# Fitting an antibody Fv to a GSKIP domain-containing protein

The chemical problem at this site is that greasy and charged groups sit side by side. Helices, strands and a loop present aromatic and aliphatic side chains among arginine, lysine and glutamate, and a binder has to cover the nonpolar patches without stranding the charges. The target is a GSKIP domain-containing protein from Sparassis crispa, possibly just one domain of it.

Target sequence: MASDPPDGEFLPFVYSELTNALREQEAFGIKNAAITHFSSFEAVAHVVLLEGRTVVVSLTSRGYTLGVEPERDDPDAAEPFGTTFESIEALLQCVSPMYLAARQAALSSKLGLLS

Starting Fv: VH: EVQLVESGGGLIQPGGSLRLSCVVSGFTVSDNLMSWIRQAPGKGLEWVSVIDTLGDTSYADSVKGRFTISRDSSQNTLYLQMNSLRAEDTAVYYCARRTLIDFAWGQGTLVTVSS VL: DIQMTQSPSPLSASVGDRVTITCQASQDIYNILNWYQQKPGKAPKLLIHDASSLEAGVPSRFSGSGSGTDFTFTISSLQPEDIATYYCQQDFSYPLTFGGGTKVEIK

Backbone model:
């Protein structure tokens, strides 16, 4: 059963989780993000991909969902709108080829430091 | 370095028009949530307008219908078109960039509306 | 619109004093509140976001607390360079709104 919404003095879990997940990506994996609205059950952000286009990302108890408002010349292009992902990383890997390159670069740099 | 530099302020008569510019560097204007905030001499701060990464805009009631926020990515510039100016629009106008963890402001440009 | 009521204004204190500024929102804004410092002739500078999270480079003598409708900003030991006007700002919903400001002066 879904939990009750938090009290008005506590941040909704979905807001905190989405905010933290996107902050982790700002250094390497995305250009920018902003939370646009939230409730006790859903948080929504506009995410500017490294490719320079904005996607809408929603977080609920079911996971991260790619929104339905694409900024494309071809709105019928094969975007997986409505698809739910277990993590922001999985969502970004699906929609952002430059994200994969940025993660590889960051991982290679970190391994060099550890060796 | 993130920088925001406002210009275009000056002395104008009531009913006149003025266009403010904010040239930004260190980020792309269209990848960010951008705002105008103003401060009347000796008074507090008042939010004026915002434009998000999808181009959706919002305005304070005091300026709605008279002011228009816009941007030009090729010149990396945020604009505020101010029409039907009134004495109460006299203020220093700041542009600002909002991210998940920061709210960076420019130095401001003074608009004086006086007969 | 969410009204932000800030007190005291103005405030005079001595170097080394603990300074406390309060801010009250007209409705619940969770902890989505920022604190700014504005020195004369300068743009506001964000010190604290989300009620209590210090911005990078902000001295540890600055702190914030609270949630819901009641928020507190504290300077644990006032320094001469802390002369400024301080603003709270709710970041929960548009229109974004600011407290009226607290001008802090040294006696």
């Amino acid at each position: 059963m879904a939990s009750d919404p938090p009290d008005g003095e506590f941040l909704p879990f979905v807001y905190s989780e989405l905010t933290n997940a996107l902050r982790e990506q700002e250094a390497f994996g995305i250009k920018n993000a902003a939370i646009t609205h939230f409730s006790s059950f859903e948080a929504v952000a506009h995410v500017v991909l490294l490719e320079g286009r904005t996607v809408v990302v929603s977080l609920t108890s079911r996971g991260y969902t790619l929104g339905v408002e694409p900024e494309r010349d071809d709105p019928d292009a094969a975007e997986p709108f409505g698809t739910t992902f277990e993590s922001i990383e999985a969502l970004l890997q699906c929609v952002s080829p430059m994200y994969l390159a940025a993660r590889q670069a960051a991982l290679s740099s970190k391994l060099g430091l550890l060796s | 370095e993130v920088q925001l530099v406002e210009s275009g302020g000056g002395l104008i008569q009531p009913g006149g028009s003025l266009r403010l510019s904010c040239v930004v560097s260190g980020f792309t204007v269209s990848d960010n949530l951008m705002s105008w905030i103003r401060q009347a001499p000796g008074k507090g701060l008042e939010w004026v307008s915002v434009i998000d990464t999808l181009g959706d805009t919002s305005y304070a009631d005091s300026v709605k219908g008279r002011f228009t926020i816009s941007r030009d990515s090729s010149q990396n510039t945020l604009y505020l078109q101010m029409n039907s100016l009134r004495a109460e629009d006299t203020a220093v106008y700041y542009c600002a960039r909002r991210t998940l963890i920061d709210f960076a402001w420019g130095q401001g440009t003074l608009v004086t509306v006086s007969s | 619109d969410i009204q932000m009521t800030q007190s005291p204004s103005p405030l005079s204190a001595s170097v080394g004093d603990r300074v406390t500024i309060t801010c009250q929102a007209s409705q619940d804004i969770y902890n989505i509140l920022n604190w700014y410092q504005q020195k004369p002739g300068k743009a506001p500078k964000l010190l604290i976001h989300d009620a209590s999270s210090l911005e990078a480079g902000v001295p540890s003598r600055f702190s914030g607390s609270g949630s819901g409708t009641d928020f507190t900003f504290t300077i644990s030991s006032l320094q001469p360079e802390d002369i400024a006007t301080y603003y709270c700002q709710q970041d929960f919903s548009y229109p974004l709104t600011f407290g009226g400001g607290t001008k802090v002066e040294i006696k």

Every structure and outcome here is a computed prediction, and no binding has been measured. Binder residues carry HC (heavy chain) or LC (light chain), while unprefixed residues belong to the target. Numbering runs sequentially along each chain. Each round modifies the incumbent, the best design so far, and is compared with it.

## Round 1

HC L54→Q + HC I101→D scores far below the starting design. HC L54, in CDR-H2, rests against H46 and T54, and HC I101, in CDR-H3, lies against R23. The variant has no reliable modelled placement. Making two nonpolar contacts polar is a plausible cause, though the individual costs cannot be separated.

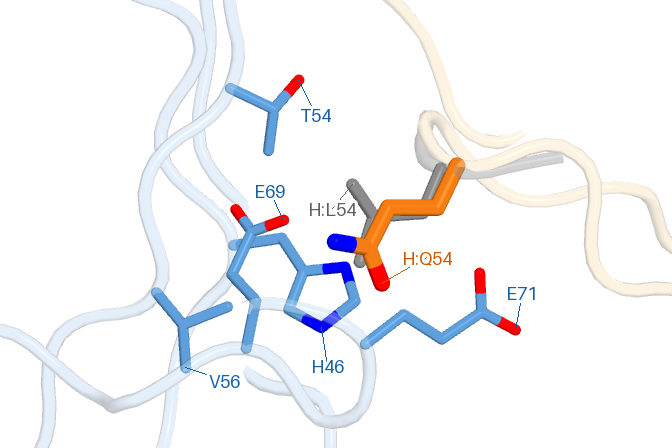
HC L54→Q near H46, T54, V56, E69 and E71, with the old side chain gray, the new one orange and target residues blue. Only one of the repeated predictions is pictured each time, with dashes for its possible hydrogen bonds; the text goes by what most predictions agree on, which may be fewer bonds.

## Round 2

LC H49→F is predicted to be beneficial. The histidine at this framework position only grazes R23, whereas phenylalanine settles against it. A less polar ring probably makes a better partner for arginine's aliphatic stem and flat guanidinium group. LC F49 joins the incumbent.

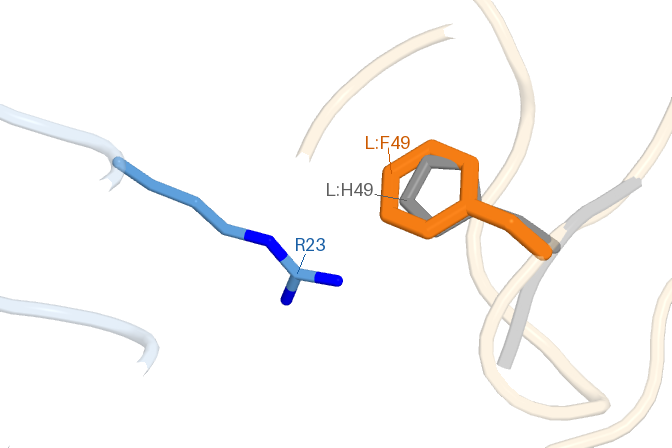
LC H49→F beside R23.

## Round 3

LC I32→N + LC F49→L is predicted to be strongly deleterious, and the model cannot settle on a complex. In the incumbent, LC I32 of CDR-L1 contacts Y15 and F38. Asparagine offers that aromatic patch an amide, while leucine removes the ring next to R23. Either change could be responsible.

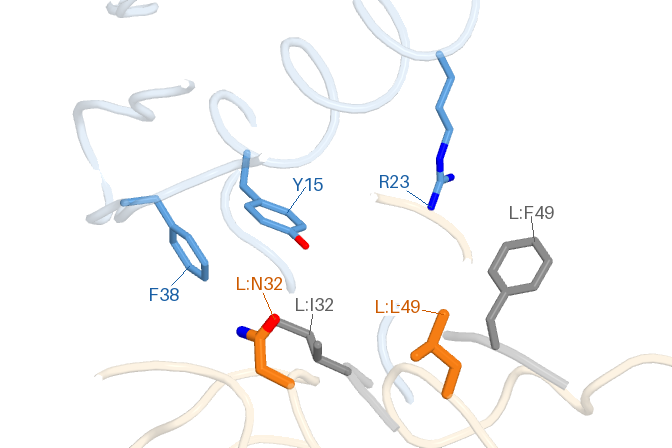
LC I32→N + LC F49→L with Y15, R23 and F38.

## Round 4

HC L54→Y falls far below the incumbent. Tyrosine keeps leucine's contacts with H46, T54 and P70 and also reaches R72, so lost contacts do not explain the result. The larger, stiffer side chain may fit this strand surface poorly.

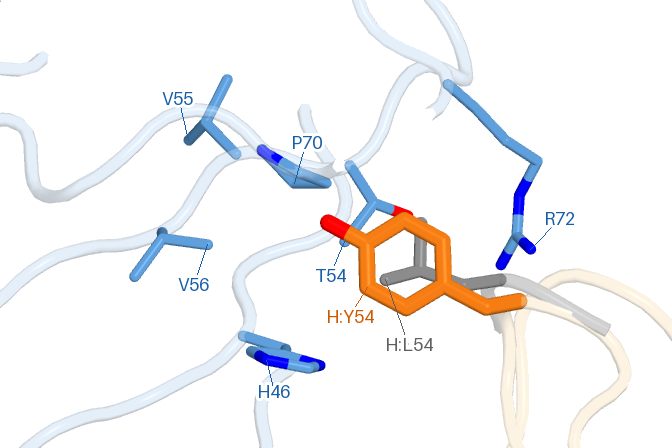
HC L54→Y among H46, T54, V55, V56, P70 and R72.

## Round 5

For HC D31→L + HC L100→H, the predicted effect is severely deleterious, with no trustworthy pose. HC D31, in CDR-H1, forms a salt bridge with K31 that leucine cannot make. HC L100, in CDR-H3, nestles among L22, R23, E26 and A33, where a polar ring may be awkward. The pairing hides which matters more.

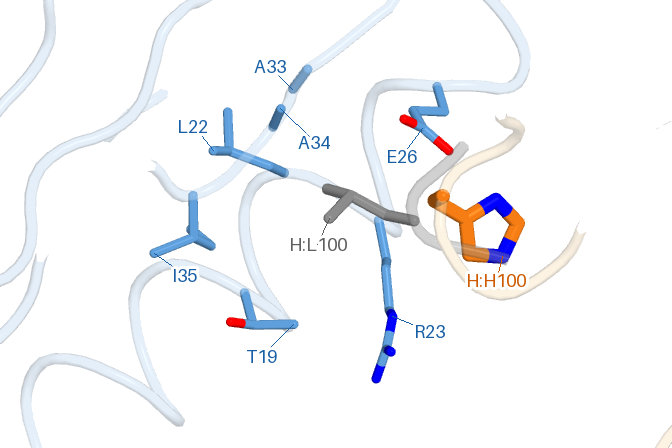
HC L100→H, laid onto the earlier design's pose, with T19, L22, R23, E26, A33, A34 and I35.

## Round 6

HC L100→I scores below the incumbent. Isoleucine picks up T19, A34 and I35, plus a main-chain hydrogen bond with A33, but loses both the packing and the hydrogen bond with E26. Elsewhere, LC Y30 gains G8 and HC T53 loses its hydrogen bond to T54. Branching close to the backbone may seat the loop differently, at a cost the new contacts do not repay.

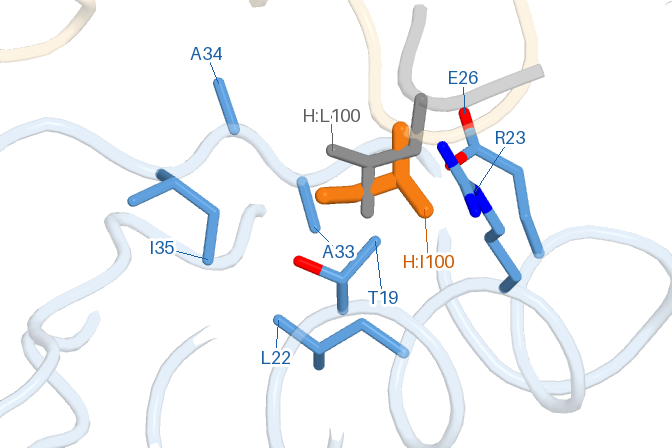
HC L100→I among T19, L22, R23, E26, A33, A34 and I35.

## Round 7

HC T99→N + HC L100→P lands well below the incumbent and yields no dependable complex. HC T99 only brushes E26 and N32, but HC L100 packs extensively and makes backbone hydrogen bonds with R23 and E26. Proline shortens the side chain, removes the backbone NH and constrains the loop. That makes it the likelier culprit, though it is not tested alone.

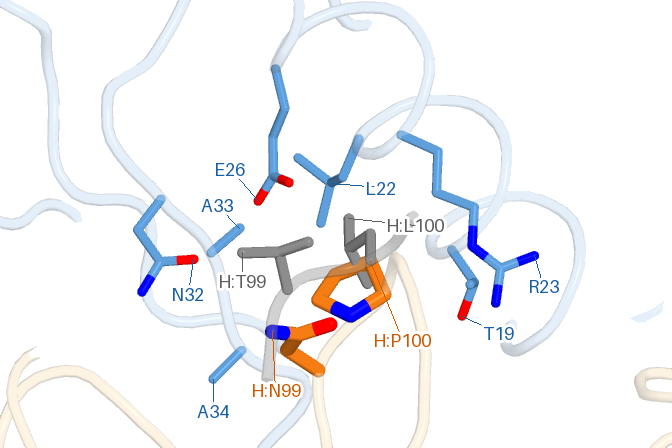
HC T99→N + HC L100→P near T19, L22, R23, E26, N32, A33 and A34.

## Round 8

HC L100→M + LC D28→W scores above the incumbent. Methionine preserves leucine's contacts and extends to T19, as suits a flexible, unbranched chain. In CDR-L1, the aspartate has no persistent partner, while tryptophan lies against P5 and E9 and hydrogen-bonds to the E9 backbone.

Meanwhile, HC N32 now packs against the target's N32, and HC R98 takes over from HC D31 in making a backbone hydrogen bond to that residue. Both substitutions are kept, and the credit belongs to the pair.

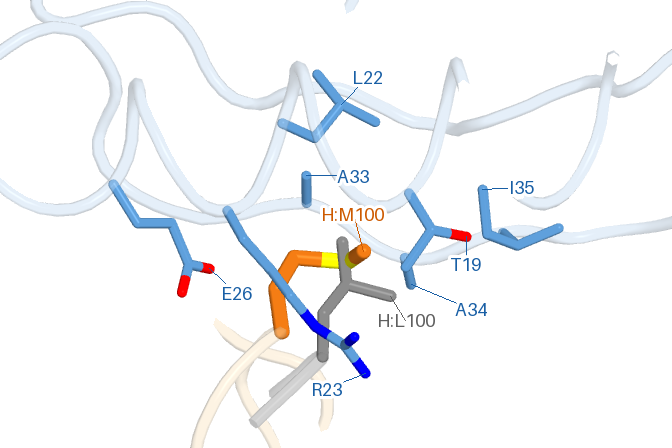
HC L100→M among T19, L22, R23, E26, A33, A34 and I35.

## Round 9

On this new background, HC L54→Y is again predicted to be strongly deleterious. Tyrosine contacts H46, T54, E69 and R72, and HC D56 gains a salt bridge with R72. However, HC M100 loses L22, and the new arrangement around the target's N32 reverts. The ring may be nudging the heavy chain out of position.

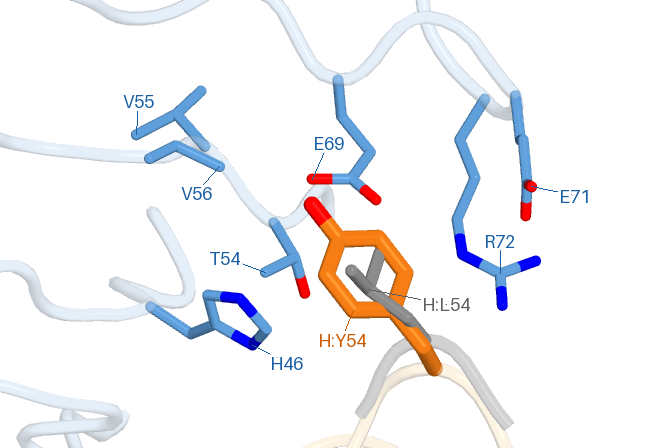
HC L54→Y with H46, T54, V55, V56, E69, E71 and R72.

## Round 10

HC L54→Y + HC M100→L also scores far below the incumbent. Tyrosine touches V56 and R72 as well as H46 and T54. Leucine gives up T19 and the hydrogen bond with E26, and the contacts around the target's N32 revert again. Restoring leucine does not rescue the tyrosine, which fits a problem at HC position 54 itself.

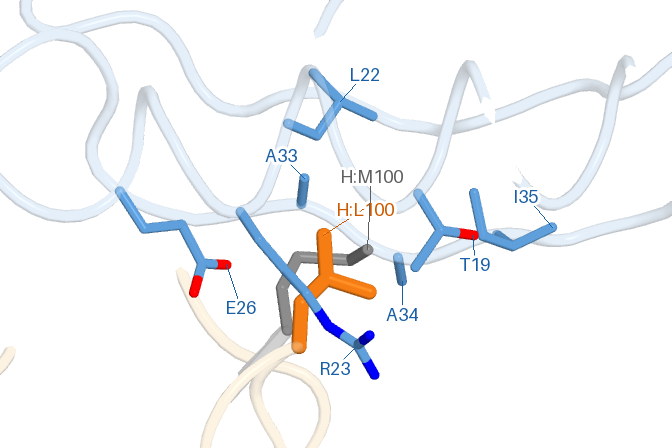
HC M100→L among T19, L22, R23, E26, A33, A34 and I35.

## Round 11

The prediction for HC D31→E + LC F92→I is beneficial. Glutamate keeps the K31 salt bridge and the V48 contact, and its extra methylene brings G52 within reach. In CDR-L3, isoleucine meets F38 just as phenylalanine does, so that contact need not be aromatic. Both substitutions enter the incumbent, with their separate contributions unknown.

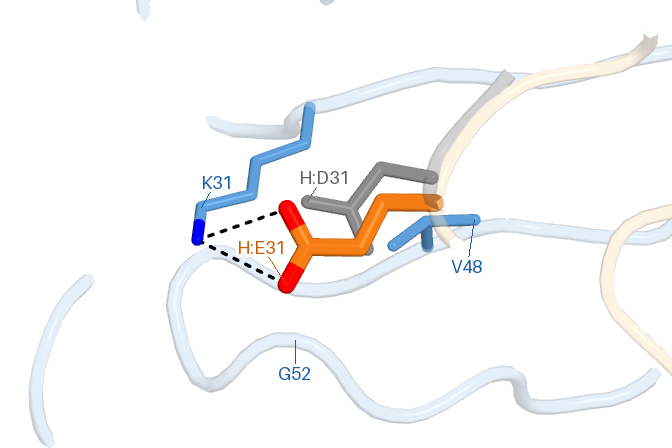
HC D31→E beside K31, V48 and G52.

## Round 12

HC T53→N + LC D50→T drops far below the incumbent. Asparagine retains threonine's contact with V48 and its hydrogen bond to T54. In CDR-L2, however, the salt bridge from LC D50 to R23 disappears with nothing in its place. The missing charge is the more obvious suspect, although HC N32 packing and the HC R98 hydrogen bond at the target's N32 are lost too.

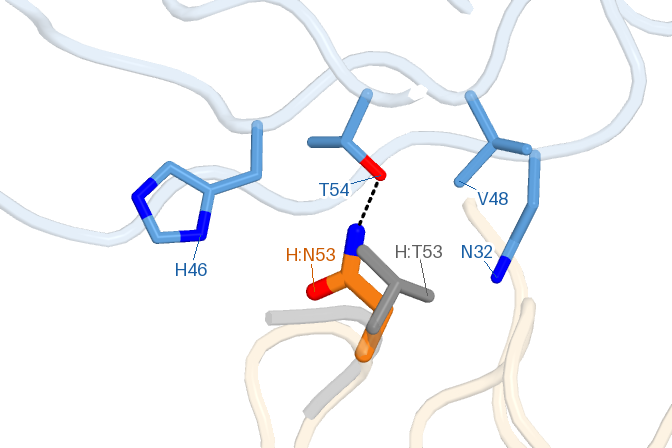
HC T53→N near N32, H46, V48 and T54.

## Round 13

HC T99→Q is predicted to be deleterious. Both side chains merely skim E26 and N32, with threonine also grazing A33. Yet HC M100 loses its backbone hydrogen bond with R23, and HC N32 stops packing against the target's N32. Threonine may matter mostly for the shape of CDR-H3.

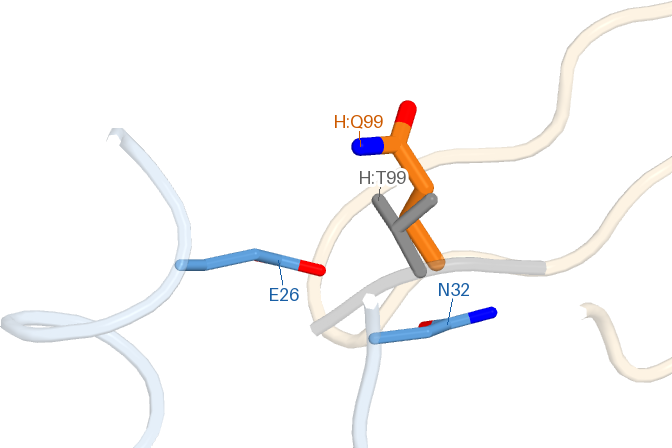
HC T99→Q near E26 and N32.

## Round 14

With HC E31→Y, the design scores below the incumbent. Tyrosine still covers K31, V48 and G52, but it cannot form the salt bridge. It gains a backbone hydrogen bond with the target's N32, while HC R98 loses its own and HC N32 loses its packing there. This single substitution suggests that coverage does not replace a negative charge.

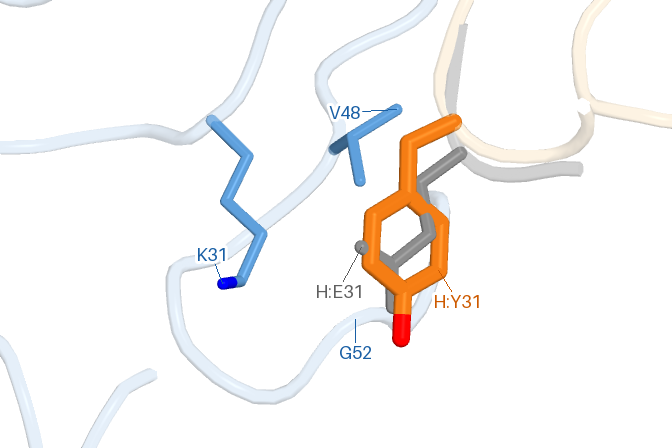
HC E31→Y beside K31, V48 and G52.

## Round 15

HC E31→Q + LC D50→L is predicted to be highly deleterious, leaving no credible pose. Glutamine keeps roughly glutamate's shape without the charge that pairs with K31, and leucine removes the charge facing R23. Losing both salt bridges together probably explains the drop.

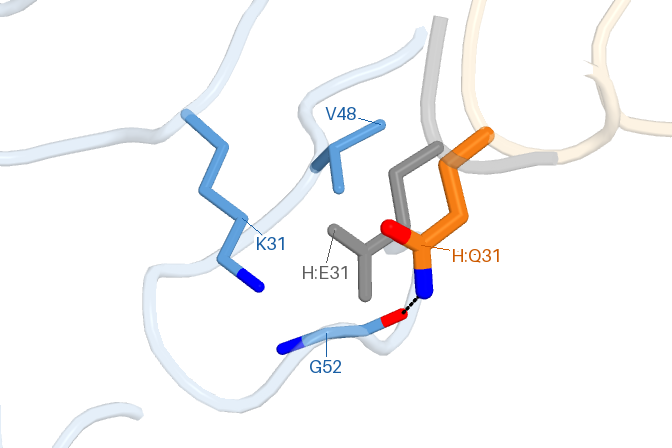
HC E31→Q with K31, V48 and G52.

## Round 16

LC F49→Y + LC I92→P comes in below the incumbent. The new residues still contact R23 and F38, respectively, so the local contacts offer no explanation. Farther away, the backbone hydrogen bond to the target's N32 passes from HC R98 to HC E31, and HC N32 packs there no longer. The added hydroxyl or a stiffer CDR-L3 could be shifting the fit.

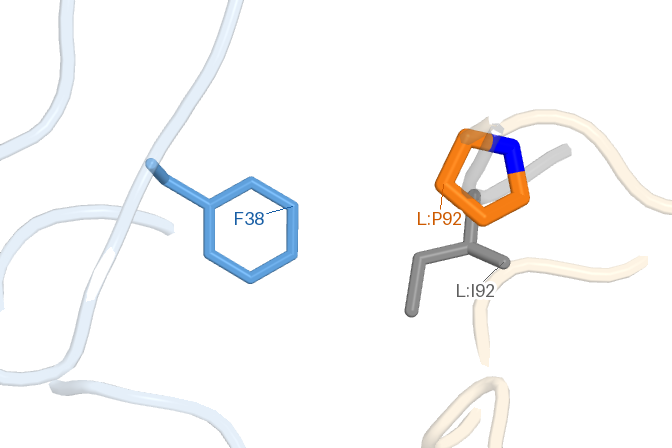
LC I92→P against F38.

## Round 17

The predicted effect of HC N32→K + HC L33→V is deleterious. Lysine still lies against the target's N32, but its hydrogen bond goes to the K31 backbone instead. Valine, like leucine, hardly reaches N32 or A34. HC R98 and HC M100 lose backbone hydrogen bonds with N32 and R23, respectively, so the pair may be unsettling neighbouring CDR-H3.

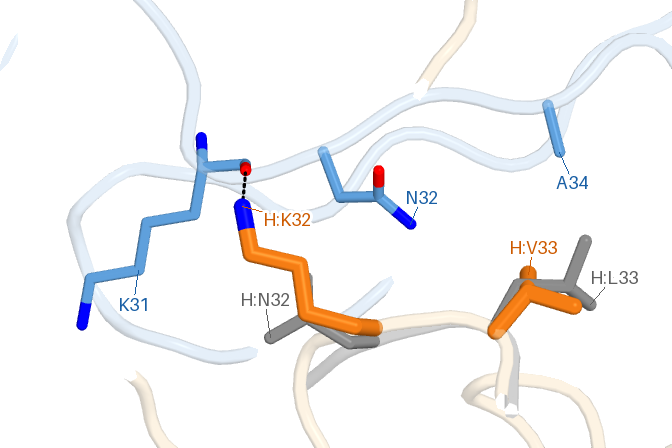
HC N32→K + HC L33→V near K31, N32 and A34.

## Round 18

HC L54→Q + HC T99→K scores far below the incumbent. Glutamine only skims H46 and T54, where leucine sits snugly, and lysine forms no salt bridge with nearby E26. HC M100 gains I35 but loses its hydrogen bond with R23, and HC R98 loses its bond with N32. Both substitutions may loosen the heavy chain's fit.

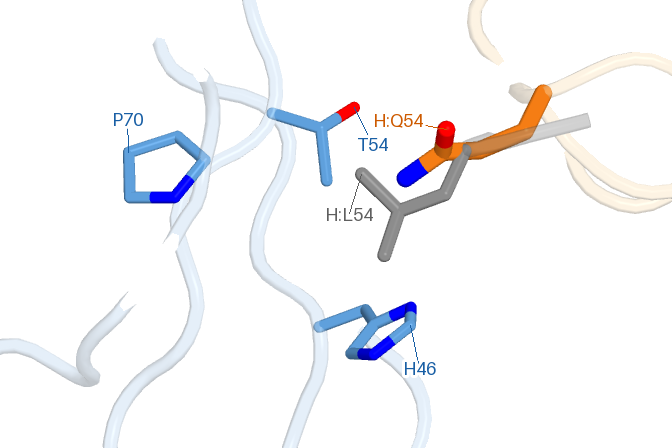
HC L54→Q near H46, T54 and P70.

## The final design

The best design is the one from round 11, carrying HC D31→E + HC L100→M + LC D28→W + LC H49→F + LC F92→I. It scores far above the start, and its interface is modelled with confidence.

Final Fv: VH: EVQLVESGGGLIQPGGSLRLSCVVSGFTVSENLMSWIRQAPGKGLEWVSVIDTLGDTSYADSVKGRFTISRDSSQNTLYLQMNSLRAEDTAVYYCARRTMIDFAWGQGTLVTVSS VL: DIQMTQSPSPLSASVGDRVTITCQASQWIYNILNWYQQKPGKAPKLLIFDASSLEAGVPSRFSGSGSGTDFTFTISSLQPEDIATYYCQQDISYPLTFGGGTKVEIK

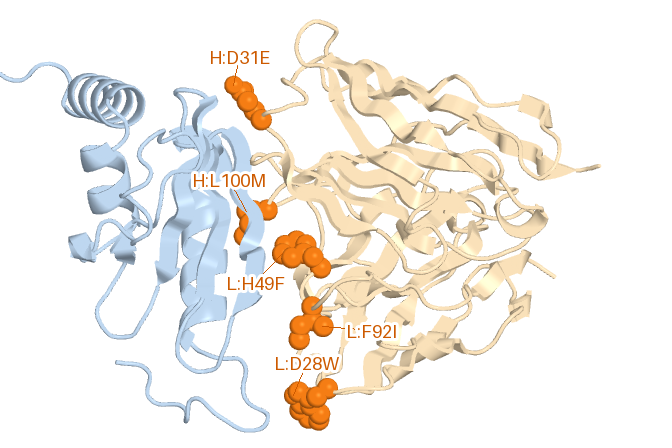
The final complex, with the target pale blue, the binder pale orange and side chains that differ from the start as orange spheres.

## What this target wants from a binder

The predictions favor acidic partners for two basic target residues: HC E31 for K31 and LC D50 for R23. The evidence is cleaner at HC position 31, since LC D50 changes only in pairs. R23 is also flanked by nonpolar side chains, HC I101 and LC F49.

At HC position 100, they favor a nonpolar chain without beta branching that reaches L22 and A33 while preserving the backbone hydrogen bonds with R23 and E26. HC position 54 does best with leucine against H46 and T54. The compact polar residues HC N32 and HC T53 supply hydrogen bonds to the target's N32 and T54, and HC T99 appears to support its loop.

On the light chain, the favored design sets aromatic LC W28 and LC Y30 against the loop spanning E9 to P12, with aliphatic LC I32 and LC I92 on the patch around F38.

The predictions argue against neutralizing the acids, putting tyrosine at HC position 54 or lengthening HC T99. From paired substitutions only, they also disfavor making the nonpolar contacts polar or adding proline to either CDR3. Extra contacts alone are a poor guide, since several variants gain them and still score below the incumbent.